The binder covers a mostly helical surface of an anti-sigma factor antagonist from Propionispora, where nonpolar side chains lie among lysines, a glutamate and a loop histidine. The structures and binding effects described here may be plausible, but they are computed, not measured.

Target: MNSESGVLLLDRQIEVQQERILVELKGCMYEDHAALLGQELSNYVSRGYNTYIIDMSSLDYIDSSGIGVLMAINKLSQRSGGSVTLQGLKGTVRELFEITHLNKVFKLQQVSC

Starting minibinder: MSEAARMAEELRENVAYLEENPEEVDPQTLEMKRILLEAFEEREDEDDDRAVLLVYRVFKAVQ

A model of the two together, with the target as the first chain:
């Protein structure tokens, strides 16, 4: 049995609110999901959207490919004068950001309980 | 030389090269790599092989 079967799907929802892109991530992000998300968000960047709020409070897992996509979007956003804010890091994902010191790279915001 | 030591040398050489050739990299990318190298070295000092490999993989994902 493949450990990916029951928890491998990433449910992503992207909403435009005013001039901000709101992204909600649920489940597990692996390379295939990361590539698709990266392409979707790059399309928004090319359309002039430079401010992103990414809600990770329902994200249970992310690998280095997913982190790479987040770093790339963060860089593109900053070049355009905007920012990427990550919300709700928890569990293994929060530990990953602590281990890698990525809390120094991203703007982090706690989501209200 | 351990595998972690070889990884550390690779990362240090990459950052050192970019610091001496700053026009070859976005300032943001260089800063991200500096942060990740610092994290790598902390995990190496802790002898945490899983953490070391994780930071290495994230470093290599930096574009």
């Amino acid at each position: 049995m493949n450990s990916e079967s029951g928890v491998l799907l990433l449910d992503r929802q992207i909403e435009v609110q005013q001039e901000r892109i709101l992204v909600e991530l649920k489940g597990c992000m692996y390379e295939d999901h990361a590539a698709l998300l990266g392409q979707e968000l790059s399309n928004y960047v090319s359309r002039g959207y430079n401010t992103y709020i990414i809600d990770m409070s329902s994200l249970d897992y992310i690998d280095s490919s997913g982190i790479g996509v987040l770093m790339a979007i963060n860089k593109l956003s900053q070049r355009s004068g905007g920012s990427v804010t990550l919300q709700g890091l928890k569990g293994t994902v929060r530990e990953l950001f602590e281990i890698t010191h990525l809390n120094k790279v991203f703007k982090l915001q706690q989501v209200s309980c | 030389m351990s595998e972690a030591a070889r990884m550390a040398e690779e990362l240090r050489e990459n950052v050192a090269y970019l610091e001496e050739n700053p026009e070859e990299v976005d300032p943001q990318t260089l800063e991200m790599k500096r942060i990740l190298l610092e994290a790598f070295e902390e995990r190496e000092d802790e002898d945490d092989d899983r953490a070391v490999l994780l930071v290495y993989r994230v470093f290599k994902a930096v574009q």

The 63-residue binder meets this surface mainly through helices 2 and 3. Edits always name binder residues and apply to the working design, the best so far.

## Design 1

Binder A39 in helix 2 touches target T100 and H101; L54 in helix 3 touches target L96 and I99. What does A39→N + L54→F do?

Prediction: Computed binding goes down sharply. N39 hydrogen-bonds to the target's T100 backbone and F54 reaches further across the surface, but binder I35, E38 and E42 lose contacts with target H101 or K104. The larger residues may displace helix 2.

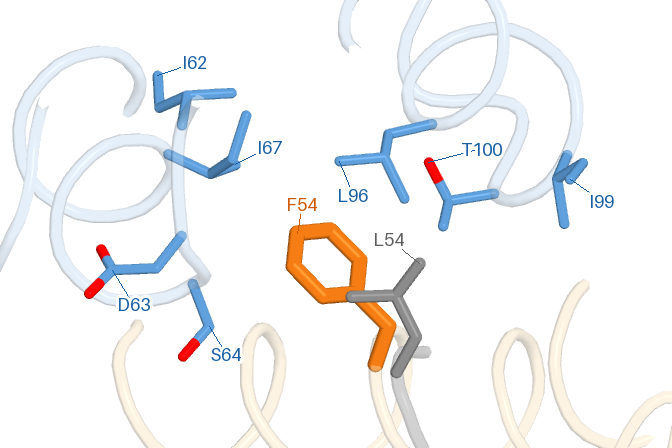
L54→F near target I67, L96 and T100, with the old side chain gray, the new orange and target residues blue. These views use one predicted model apiece and draw its polar contacts as dashes; only those that persist from model to model count as bonds in the text.

## Design 2

Binder loop residues D26 and Q63 respectively salt-bridge to and graze target K75, while R43 in helix 2 meets target I99. How does D26→E + R43→F + Q63→D fare?

Prediction: Predicted affinity falls steeply. The binder cannot be placed reliably, so contacts offer no explanation.

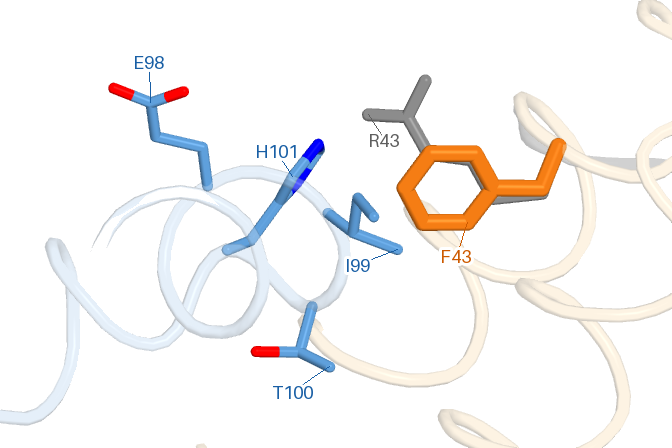
R43→F, overlaid on the working design's pose, beside target I99.

## Design 3

Binder D26 and T29 (helix 2) make polar contacts with target K75; V55 (helix 3) covers target I99 and T100. What follows D26→Q + T29→S + V55→H?

Prediction: The modelled interface deteriorates badly, leaving no dependable arrangement. Histidine may fit poorly in valine's place, though no edit is isolated.

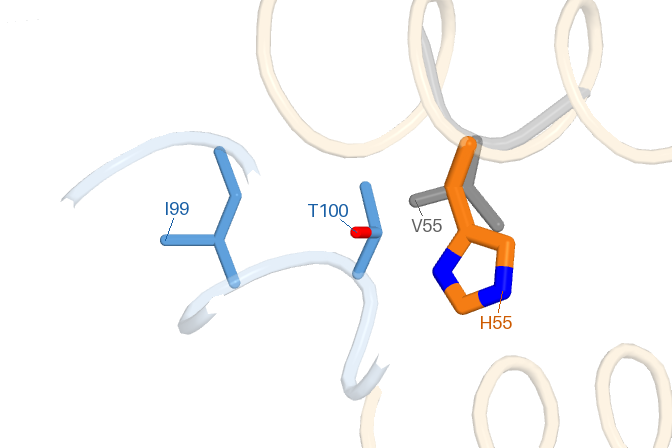
V55→H beside target I99 and T100.

## Design 4

Binder D26 pairs with target K75, A39 touches target T100 and H101, and A61 (helix 3) skims target S64, G68 and M71. What about D26→N + A39→L + A61→G?

Prediction: This design is far less likely to bind, by the model. Its placement is uncertain, but leucine may crowd position 39.

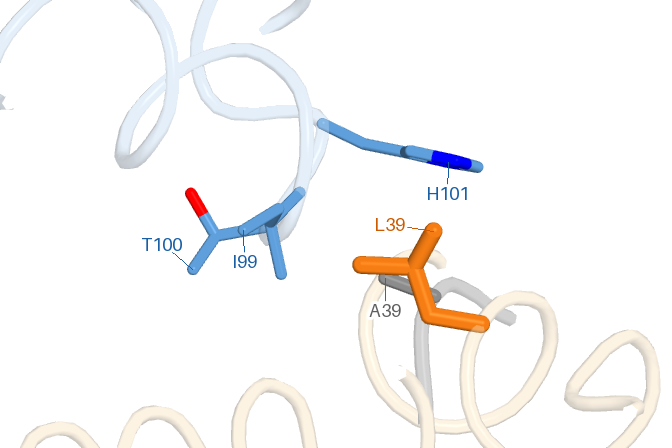
A39→L, overlaid on the working design's pose, near target T100 and H101.

## Design 5

In binder helix 2, L36 grazes target T100 and L102, and E44 makes no lasting contact. A51 in helix 3 brushes target I99. What does L36→I + E44→V + A51→R bring?

Prediction: Predicted affinity rises, and this becomes the working design. I36 packs against target L102, while R51 rests on target I99 and salt-bridges to E95. Added packing and charge pairing plausibly contribute.

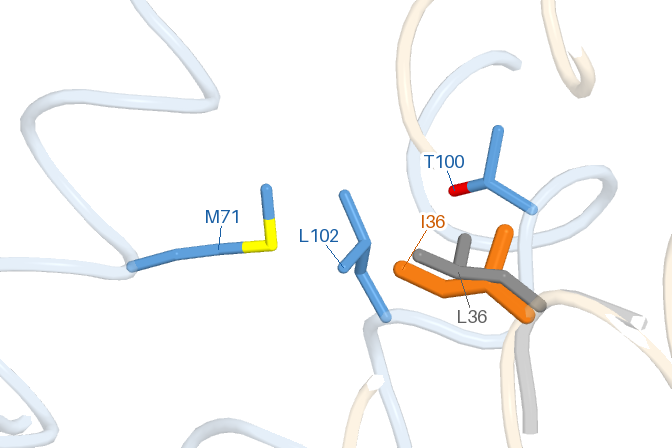
L36→I near target M71, T100 and L102.

## Design 6

In binder helix 2, I35 contacts target H101, K104 and V105; E38 touches that histidine and salt-bridges to the lysine. How does I35→Q + E38→F compare?

Prediction: Computed binding goes down greatly. Q35 loses target H101; F38 keeps it but cannot pair with K104. Polar glutamine may replace isoleucine's packing poorly.

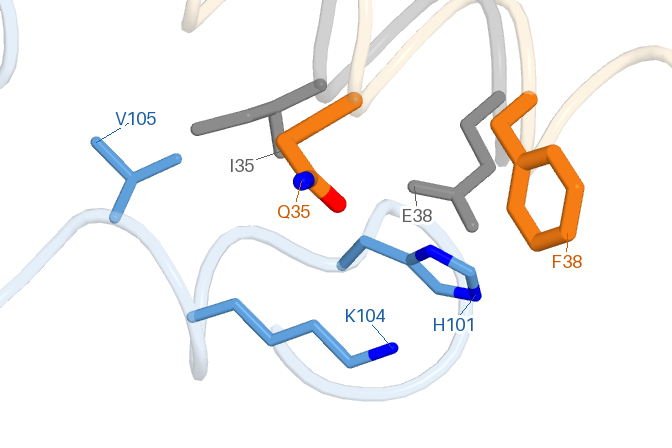
I35→Q + E38→F beside target H101, K104 and V105.

## Design 7

Binder I36 and R43 meet target L102 and I99 respectively, while A61 skims target S64, G68 and M71. What follows I36→S + R43→E + A61→S?

Prediction: The modelled interface deteriorates severely, with no trustworthy placement. Small, polar S36 may forfeit nonpolar packing.

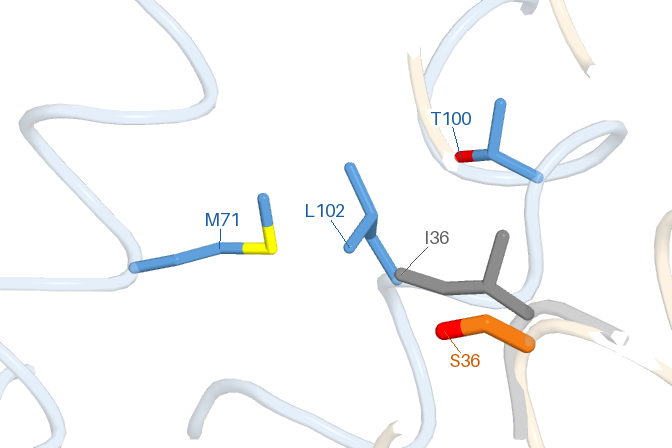
I36→S, overlaid on the working design's pose, near target M71 and L102.

## Design 8

Binder T29 hydrogen-bonds to target K75. In helix 3, V55 touches target T100, and V58 target I67, T100 and L102. What does T29→H + V55→L + V58→N do?

Prediction: By the model, binding is much less likely. The geometry is unresolved, but asparagine probably suits V58's largely nonpolar surroundings poorly.

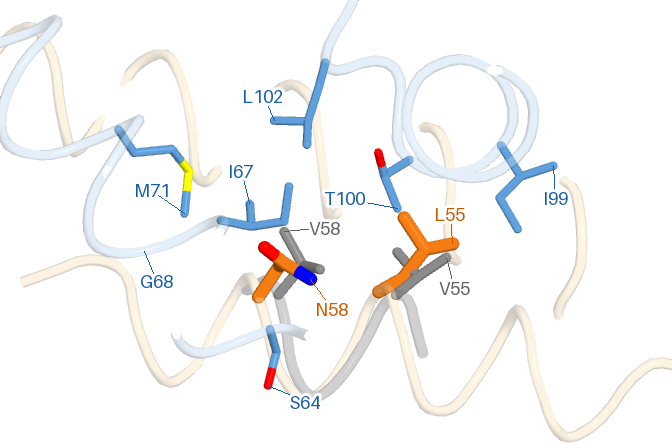
V55→L + V58→N, overlaid on the working design's pose, near target I67, T100 and L102.

## Design 9

Binder I35, I36 and A39 together cover target T100 through L102, K104 and V105. How does I35→R + I36→Y + A39→L fare?

Prediction: Predicted affinity falls sharply, and no convincing complex emerges. Three larger side chains may overfill this face of helix 2.

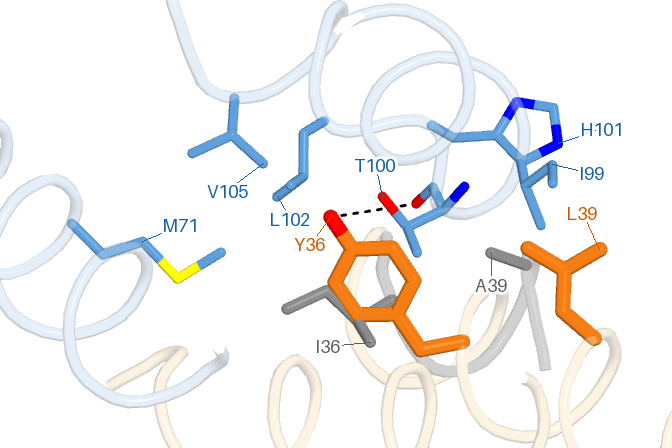
I36→Y + A39→L near target T100, H101 and L102.

## Design 10

Binder T29 and the Q63 backbone hydrogen-bond to target K75, while A39 meets target T100 and H101. What about T29→Q + A39→N + Q63→Y?

Prediction: Computed binding goes down steeply. The new contacts are uncertain, though enlarging position 39 is again a suspect.

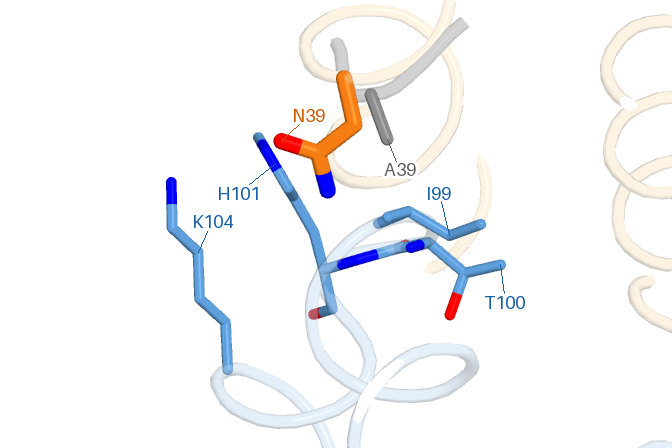
A39→N, overlaid on the working design's pose, beside target T100 and H101.

## Design 11

Binder D26 and R51 salt-bridge to target K75 and E95 respectively; L54 rests on target L96. What follows D26→I + R51→D + L54→I?

Prediction: The modelled interface deteriorates. I26 touches target R79, D51 retains target I99, and I54 only grazes the surface. Losing both salt bridges and some packing probably contributes.

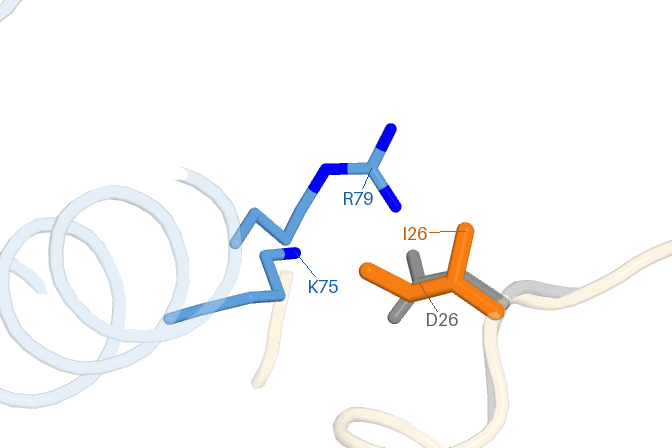
D26→I near target K75 and R79.

## Design 12

Binder Q28 (helix 2) touches target K75, A39 target T100 and H101, and L54 target L96. What does Q28→E + A39→G + L54→R bring?

Prediction: Predicted affinity holds about level, so the working design stays. E28 salt-bridges to target R79; R54 keeps target L96, pairs with E95 and hydrogen-bonds to T92. Reduced packing at G39 may offset these gains.

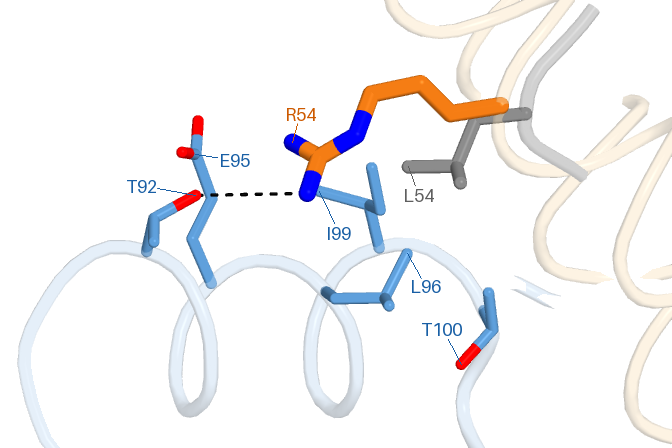
L54→R beside target T92, E95 and L96.

## Design 13

Binder I36 contacts target L102, R51 engages target E95 and I99, and V44 has no steady partner. How does I36→L + V44→I + R51→A compare?

Prediction: Computed binding goes down. L36 shifts to target T100, A51 loses the salt bridge, and I44 remains unengaged. This suggests position 36, 51 or both drive design 5's gain.

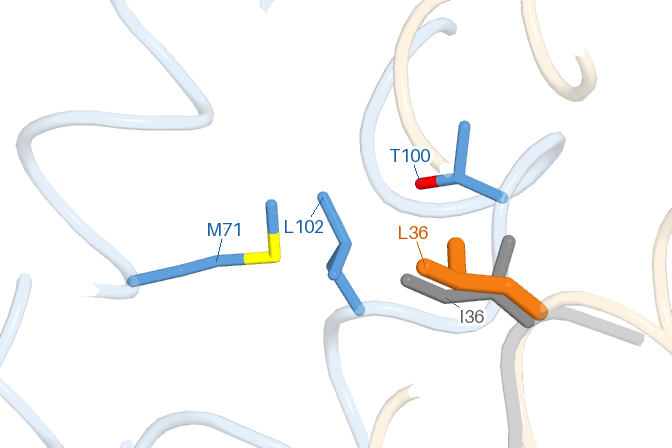
I36→L near target M71, T100 and L102.

## Design 14

In binder helix 2, E31 has no steady target contact, while E38 touches target H101 and pairs with K104. What does E31→R + E38→D do?

Prediction: The modelled interface improves, and both edits enter the working design. R31 hydrogen-bonds to the target's K104 backbone, while D38 only brushes target H101. Salt bridges to target K104 and K75 disappear; the new bond may outweigh them, but the contacts do not fully explain the gain.

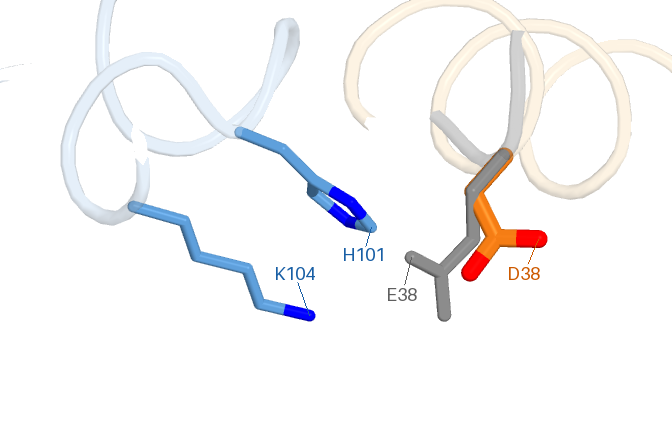
E38→D beside target H101 and K104.

## Design 15

In binder helix 2, Q28 touches target K75 and M32 covers target M71 and V105. What follows Q28→M + M32→E?

Prediction: Computed binding is essentially unchanged, and neither edit is kept. M28 adds target Q78; E32 retains its neighbours and salt-bridges to target K75. Lost packing at binder D26 and V58 may cancel the benefit.

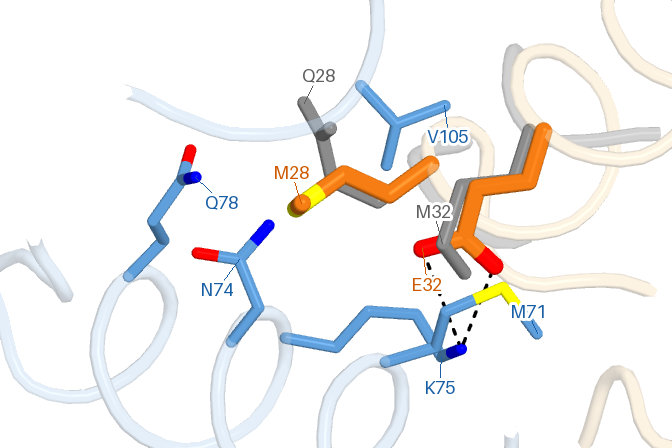
Q28→M + M32→E near target M71, K75, Q78 and V105.

## Design 16

Binder A39 meets target T100 and H101, R43 touches target I99 and hydrogen-bonds to its backbone, and R57 (helix 3) grazes target S64. How does A39→H + R43→M + R57→N fare?

Prediction: Predicted affinity falls greatly, with no reliable placement. H39 may be too bulky, and methionine cannot donate arginine's side-chain hydrogen bonds.

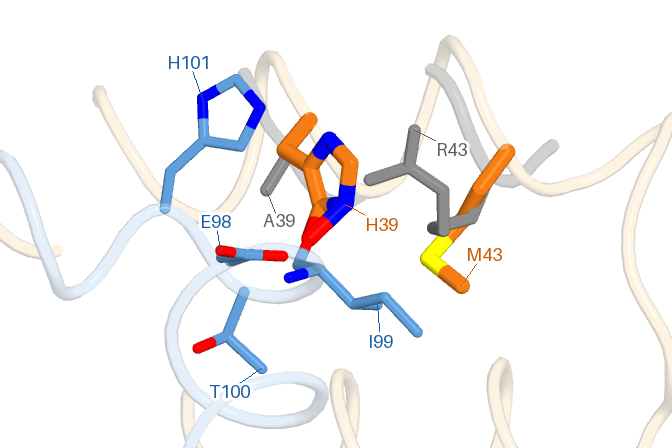
A39→H + R43→M near target I99, T100 and H101.

## What this target wants

The best overall is design 14, carrying E31→R + L36→I + E38→D + E44→V + A51→R.

Final sequence: MSEAARMAEELRENVAYLEENPEEVDPQTLRMKRIILDAFEERVDEDDDRRVLLVYRVFKAVQ

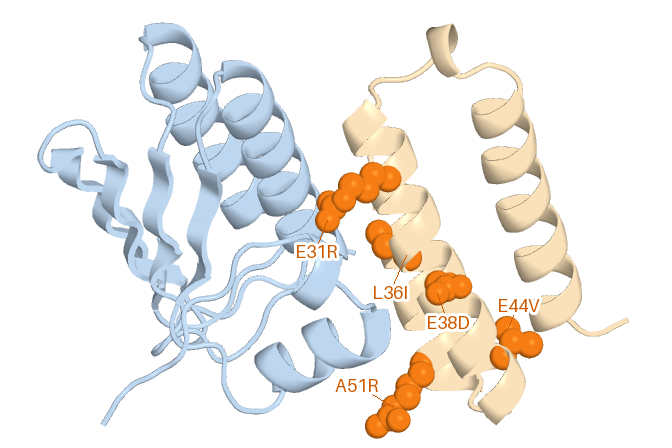
The final complex, with the target pale blue, the binder pale orange and side chains changed from the start as orange spheres.

The predictions favor a nonpolar centre: binder I35 against target H101 and V105, I36 against target L102, V55 against target I99 and T100, and V58 against target I67 and L102. Around it, they favor polar partners: binder R51 for target E95, R31 and R43 for the target backbone, and D26 and T29 near target K75.

They also favor a small residue at binder position 39, since every design enlarging it fares far worse. Polar replacements at 35, 36, 55 and 58 look best avoided, whereas 32 and 54 can accept long charged side chains that retain packing. Extra salt bridges do not guarantee higher predicted affinity. Because every design combines edits, these preferences remain inferences.